Interviewer: The starting design is a 65-residue minibinder against a GMIP/FCHO2-like FCH domain-containing protein from Euteleostomi. How does it sit?

Target: MVSTEYRGAAIEESYSKSMSKLAKTASNCSALGTFAPMWDVFRVSADKLALCHMELMRKMNDLIRDITKYGEEQLKTHRKTKEEMGATVEAVQALQAQAGHLHKSKEGHQAKCVELERLKKEGAPHKELEKAELKSKKAAESFALCIEKYNRVGAEFEQKLSESAQVRLPVSP

Starting design: SEEEEEEEEDEEIFERTLKLLKEMAKLFVKGGLDPDNYKIALKWVANRREVNEDLRFLKAERKER

Predicted starting complex, target first:
């Protein structure tokens, strides 16, 4: 859009220059002839067209400048808003990291439970079953601790989100 | 009554969830959360019931040692 309007302004400027040159040529061609009144009307008309196109070019350049300035102000406002929201973004990133740990600990617990069930089905010796149960319980404890940490990190996220939602953010029309 | 407590807890969870979704939408519209971070926050909201059920199960097993 901005590029299209810039090209439009350049076209209007070129047209204005061409019409001015044409008016000058007409003025030079017929200083003393019987057609001088016709050349004068043509010259005046060409001058008026040149002025109109110059004014259009100026208005198009003003519009381009205003749009560019508005865009720059919107980008500055967006960056400032993002900086003020940094604590919430950090809390979201901590959630992502802890979600990864949670997933790994859940898979670890599931794997120990699957192995225990396999040993039970195969009729493994009591010592092997006892060892597998211990591993399953340890994995269960690790998983529970990961859940508790995930919930704590999530509570911090909820707090930061609520604080950020209460802040009046600058919004430019 | 255990059934009444579950209904009150479910209603409280629904109200908290709705509040969180509204706050997230406010920040998303204002540019405070980009789409990737919005998705992470949505997973937190969506996972609450399953994660807490897992924790309750694990704690019950530990007590039976």
């Amino acid at each position: 859009m901005v590029s299209t309007e810039y090209r439009g302004a350049a076209i209007e400027e070129s047209y204005s220059k061409s019409m001015s040159k044409l008016a000058k040529t007409a003025s030079n061609c017929s200083a003393l002839g019987t057609f001088a009144p016709m050349w004068d009307v043509f010259r005046v008309s060409a001058d008026k067209l040149a002025l109109c196109h110059m004014e259009l070019m100026r208005k198009m350049n003003d519009l381009i400048r205003d749009i560019t300035k508005y865009g720059e102000e919107q980008l500055k406002t967006h960056r400032k808003t993002k900086e003020e929201m940094g604590a919430t973004v950090e809390a979201v990133q901590a959630l992502q990291a802890q979600a990864g740990h949670l997933h790994k600990s859940k898979e670890g617990h599931q794997a120990k439970c699957v192995e225990l069930e396999r040993l039970k089905k195969e009729g493994a010796p009591h010592k092997e079953l006892e060892k597998a149960e211990l591993k399953s319980k340890k994995a269960a404890e690790s998983f529970a601790l990961c859940i508790e940490k995930y919930n704590r990190v999530g509570a911090e996220f909820e707090q930061k989100l609520s604080e950020s939602a209460q802040v009046r953010l600058p919004v430019s029309p | 009554s255990e059934e009444e407590e579950e209904e009150e807890e479910d209603e409280e969870i629904f109200e908290r969830t709705l509040k969180l979704l509204k706050e997230m939408a406010k920040l998303f519209v204002k540019g405070g959360l980009d789409p990737d971070n919005y998705k992470i926050a949505l997973k937190w909201v969506a996972n609450r019931r399953e994660v807490n059920e897992d924790l309750r199960f694990l704690k019950a097993e530990r007590k039976e040692r």

Designer: Two binder helices lie against a helical surface. On the first, L20, E23, M24 and L27 cover the area around target E158, L161 and A165. On the second, W44 settles beside target Y150 and F157, while V51, L55 and L58 follow the surface around target I147 and F143. Everything said here about structure and binding comes from computed predictions, not measurements. Each round alters the parent sequence, the best design so far, and residues numbered above 65 are always the target's.

Interviewer: Any binding penalty from E23L with A25E?

Designer: Yes, a predicted penalty. E23 reaches target L161, S162 and A165, whereas leucine keeps only L161. Position 25 has no steady contact either way, so the smaller footprint may be responsible, though the substitutions aren't separated.

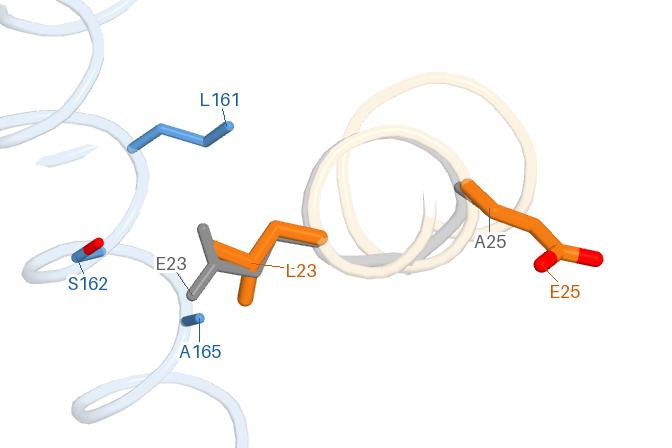
E23L and A25E near target L161, S162 and A165, with old side chains gray, new ones orange and target residues blue. Each close-up shows one of several predicted models, with close polar atoms joined by dashes; some don't hold up in repeat predictions, and the text doesn't count them.

Interviewer: How does L20D with M24Y fare against the parent sequence?

Designer: Far worse, in the prediction. L20 rests against target E158, which aspartate only grazes and may repel. Tyrosine keeps methionine's contact with L161, but the binder shifts and its R16 loses a salt bridge to E158.

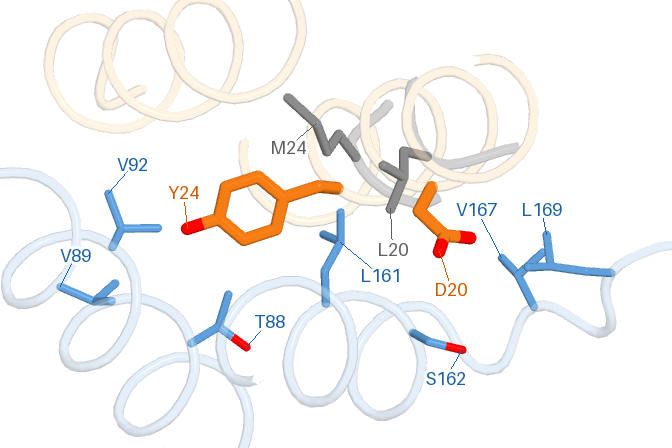
L20D and M24Y, with target residues including V92, L161 and S162.

Interviewer: Stronger or weaker with L20Y and D54W?

Designer: Weaker, as modelled. Position 20 moves from target E158 to L161 as the pose changes. Tryptophan still touches K106 and F143 but, being uncharged, cannot replace D54's salt bridge to that lysine.

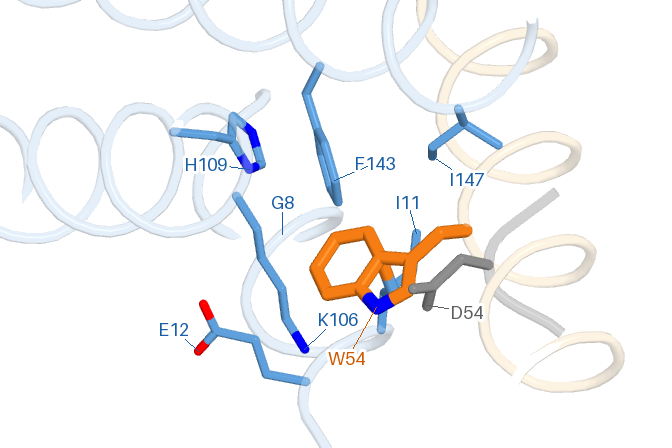
D54W near target K106, H109 and F143, with the old binder laid onto the new pose.

Interviewer: Is R16H with W44Y worth pursuing?

Designer: Yes, it's predicted to bind better and becomes the parent sequence. Histidine replaces arginine's salt bridge to target E158 with a hydrogen bond and close contact. Tyrosine gives up N151 but keeps tryptophan's other neighbors and its hydrogen bond to E158. Binder R62 also gains a salt bridge to E141. The smaller ring may fit more comfortably, but neither substitution can take sole credit.

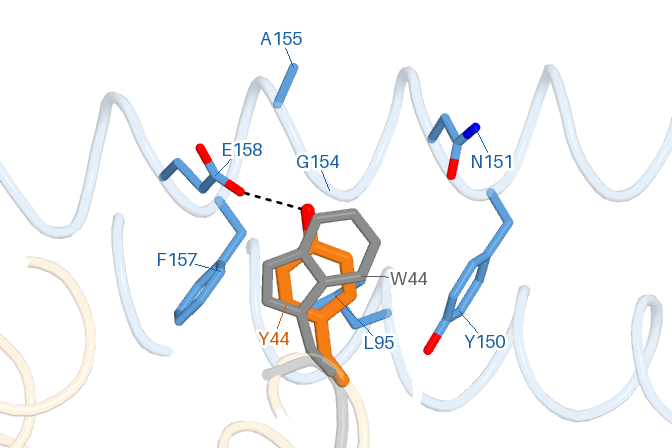
W44Y among target L95, Y150, G154, F157 and E158.

Interviewer: What affinity change is expected from K19F with M24Q?

Designer: A large predicted decrease. Phenylalanine loses K19's faint touch on target S162. Glutamine trades M24's hydrophobic contacts with F157 and L161 for a hydrogen bond to S164, probably poor compensation, and the binder moves.

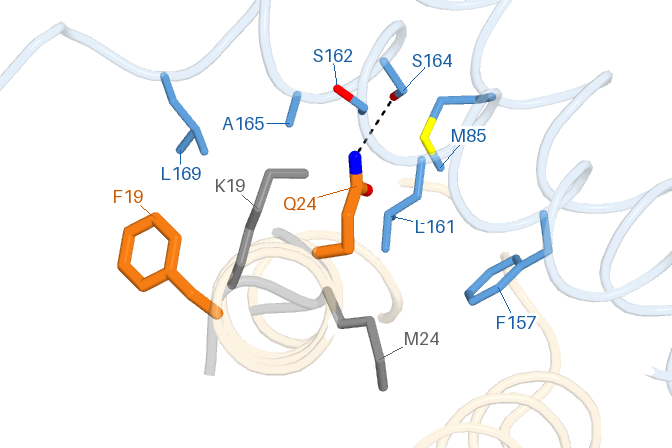
K19F and M24Q, with target F157, L161, S162 and S164.

Interviewer: Were the binder to carry L27M and E50R, how would it fare?

Designer: Likely on par with the parent sequence, which stays. L27 touches target T88, S164 and A165; methionine drops A165 and adds M85 and L161. Arginine replaces E50's salt bridge with a like charge beside K106. A gain and a loss might be cancelling.

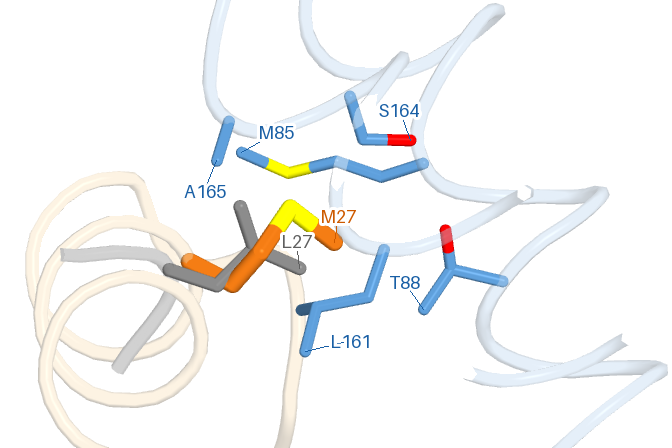
L27M among target M85, T88, L161, S164 and A165.

Interviewer: Do M24I and L27V bring a penalty?

Designer: They do, by prediction. Isoleucine keeps target L161 but loses F157, valine exchanges T88 for L161, and the binder repositions. Methionine's flexible reach may matter at 24.

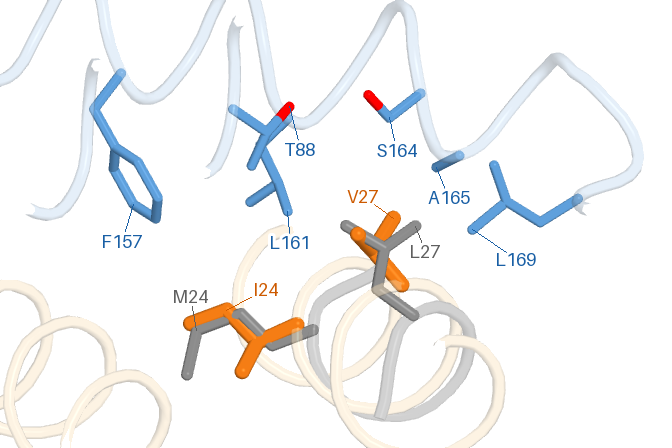
M24I and L27V near target T88, F157 and L161, with the old binder overlaid on the new pose.

Interviewer: Briefly, how does L27Q with A41V compare?

Designer: Its computed binding is far worse. Glutamine touches only target L161, abandoning leucine's partners. Valine meets F157 as alanine does, while binder N37 loses its hydrogen bond to Q93. Either polarity at 27 or bulk at 41 could be responsible.

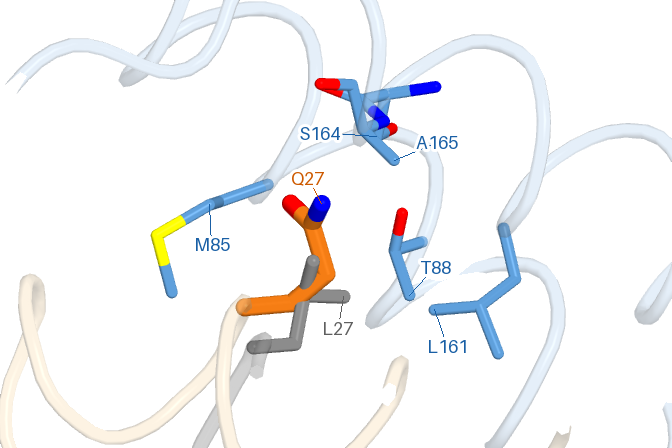
L27Q beside target T88, L161, S164 and A165.

Interviewer: Which word suits L27I with N37F, stronger or weaker?

Designer: Weaker is the prediction. Isoleucine swaps target T88 for M85 and L161 in a shifted pose. Phenylalanine spreads over V89, V92 and Q93 but cannot make asparagine's hydrogen bond to Q93, which the added hydrophobic contact may not repay.

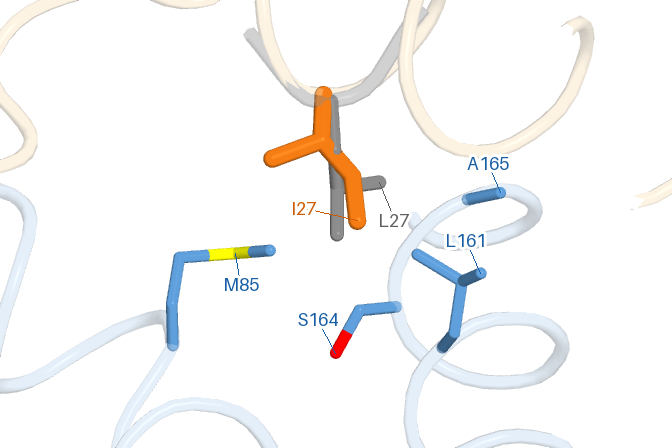
L27I near target M85, L161, S164 and A165, with the old binder superposed on the new pose.

Interviewer: Is there reason to pursue K30F with I40Q?

Designer: Not for predicted binding, which is about unchanged, so the parent sequence stands. Phenylalanine meets target L169 just as lysine does. Glutamine retains I40's contact with Q96 but loses V92. Both positions appear to have some latitude.

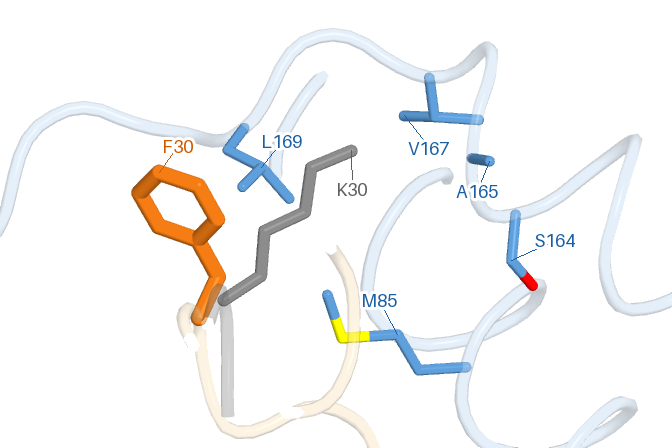
K30F near target M85, V167 and L169.

Interviewer: What should L27H with E50Q do to affinity?

Designer: A decrease is expected. Histidine keeps target T88 and S164 and exchanges A165 for L161, while glutamine loses the K106 salt bridge. That bridge also disappears with E50R at no net cost, so I suspect the polar ring at 27 contributes.

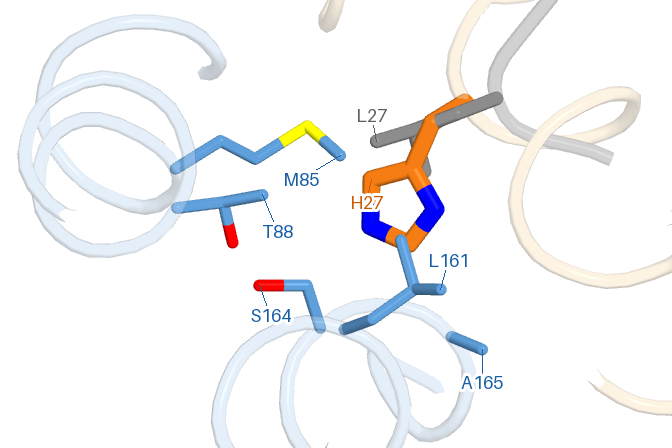
L27H among target T88, L161, S164 and A165.

Interviewer: Suppose the binder carries D54N and L58E. How would it do?

Designer: Likely far worse. No reliable pose emerges, so the new contacts are unknown. In the parent sequence, D54 pairs with target K106 and L58 covers A140, F143 and A144. Removing one charge and putting another against that hydrophobic patch plausibly undermines this end of the interface.

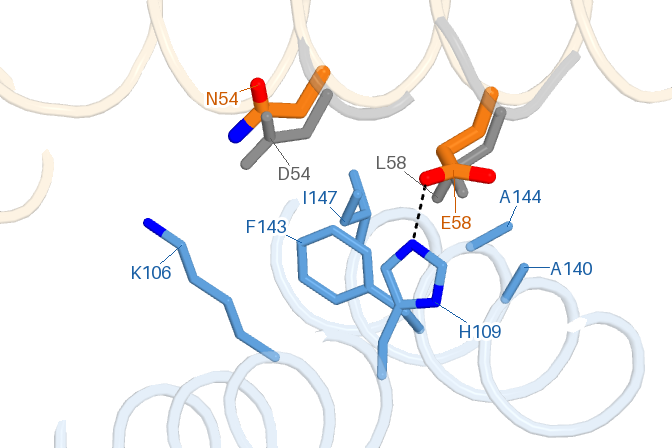
D54N and L58E, with target K106, A140, F143 and A144.

Interviewer: Any cost to L20K with R62F?

Designer: A large one, as modelled. Lysine turns leucine's contact with target E158 into a salt bridge; phenylalanine gives up arginine's bridge to E141 and lies across A140, E141 and A144. Both look reasonable locally, but the binder shifts, H16 loses its hydrogen bond to E158, and E23 leaves L161 and S162. Those losses may dominate.

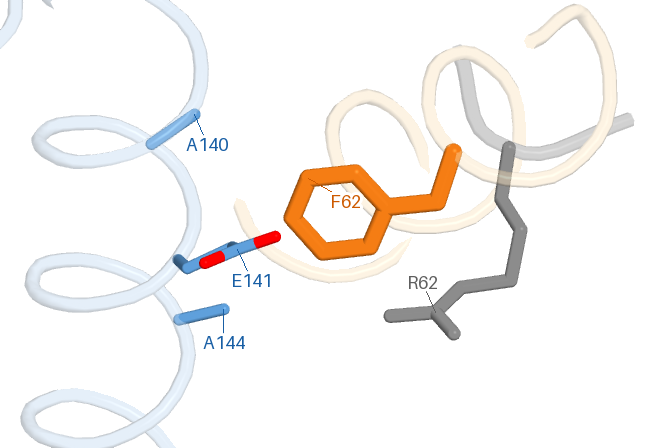
R62F beside target A140, E141 and A144, with the old binder laid onto the new pose.

Interviewer: How does L27K with L55I compare with the parent sequence?

Designer: It's predicted to fare worse. Lysine hydrogen-bonds to target T88 and exchanges A165 for L161. Isoleucine keeps only I147, losing L55's hold on A144 and E148, and the pose moves. Side-chain shape may matter at 55 as well as hydrophobicity.

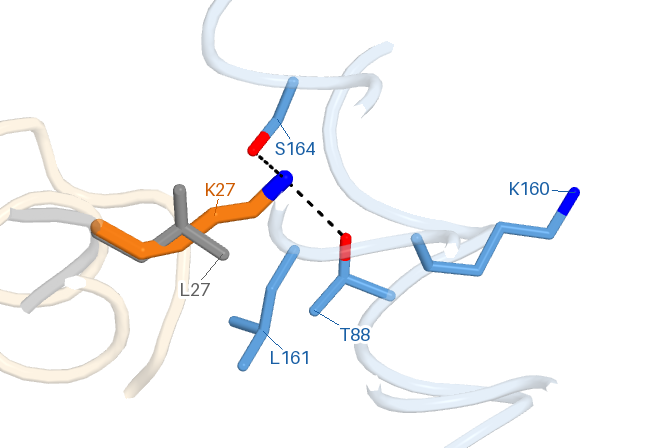
L27K near target T88, L161 and S164, with the old binder overlaid on the new pose.

Interviewer: K19S with L27I: stronger or weaker?

Designer: Weaker, by computation. Serine loses lysine's glancing contact with target S162, isoleucine keeps S164 and A165 without T88, and binder K30 leaves L169. These small losses don't clearly explain the result.

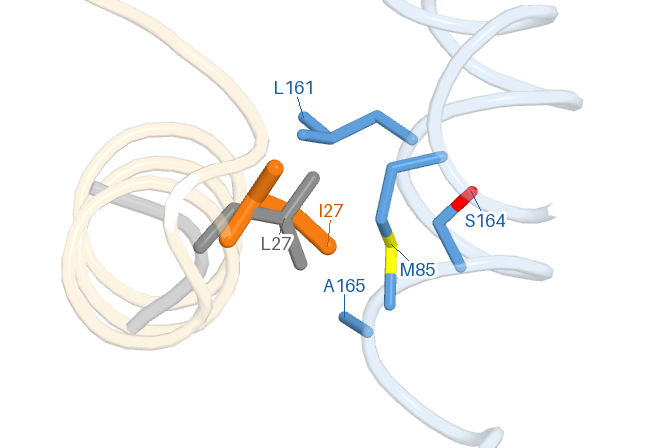
L27I beside target S164 and A165, with the old binder superposed on the new pose.

Interviewer: Is L18V with L27V worth taking forward?

Designer: Yes, predicted binding improves, and both are kept. Position 18 has no steady target contact before or after. V27 trades target T88 for L161, while binder K26 gains contact with A165 and K30 hydrogen-bonds to the S164 backbone. A shorter side chain might let the helix settle closer, but L27V also appears in the losing round with M24I, so context matters and L18V may contribute.

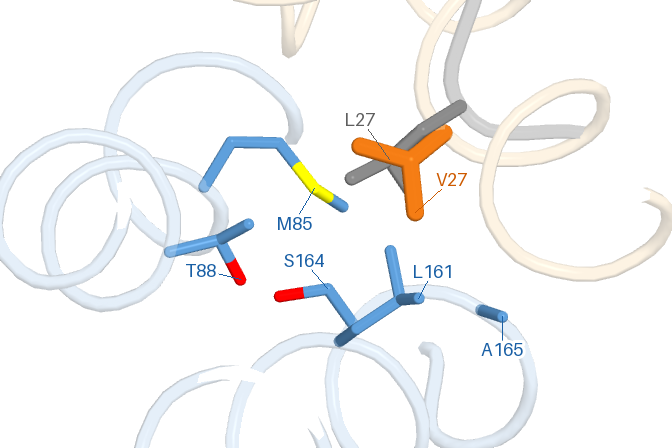
L27V among target T88, L161, S164 and A165.

Interviewer: Which design is best overall?

Designer: The one carrying R16H, L18V, L27V and W44Y. It has a confidently modelled interface and is predicted to bind better than the start.

Final design: SEEEEEEEEDEEIFEHTVKLLKEMAKVFVKGGLDPDNYKIALKYVANRREVNEDLRFLKAERKER

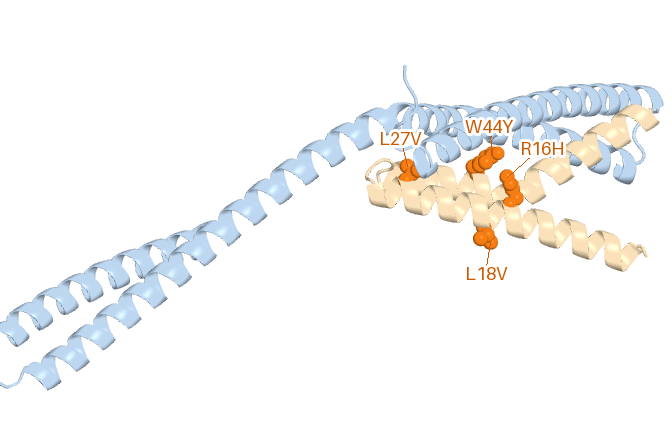
The final complex, with the target pale blue, the binder pale orange, and R16H, L18V, L27V and W44Y as orange spheres.

Interviewer: So what does this target want from a binder?

Designer: Paired substitutions make single-position advice tentative. Around target E158, the predictions favor hydrogen-bonding H16 and Y44, the tyrosine also lying against Y150 and F157, with leucine at 20. Near target L161 and A165, they favor E23, M24 and a nonpolar residue at 27, valine doing best alongside V18.

Along the second helix, they favor keeping N37 for its hydrogen bond to Q93, D54 opposite K106, and leucines at 55 and 58 over the A140, F143, A144 and I147 patch. Positions 30, 40 and 50 look more forgiving. They disfavor designs with charge or an aromatic ring at 20, a replacement for M24, isoleucine or polar side chains at 27, or charge at 58.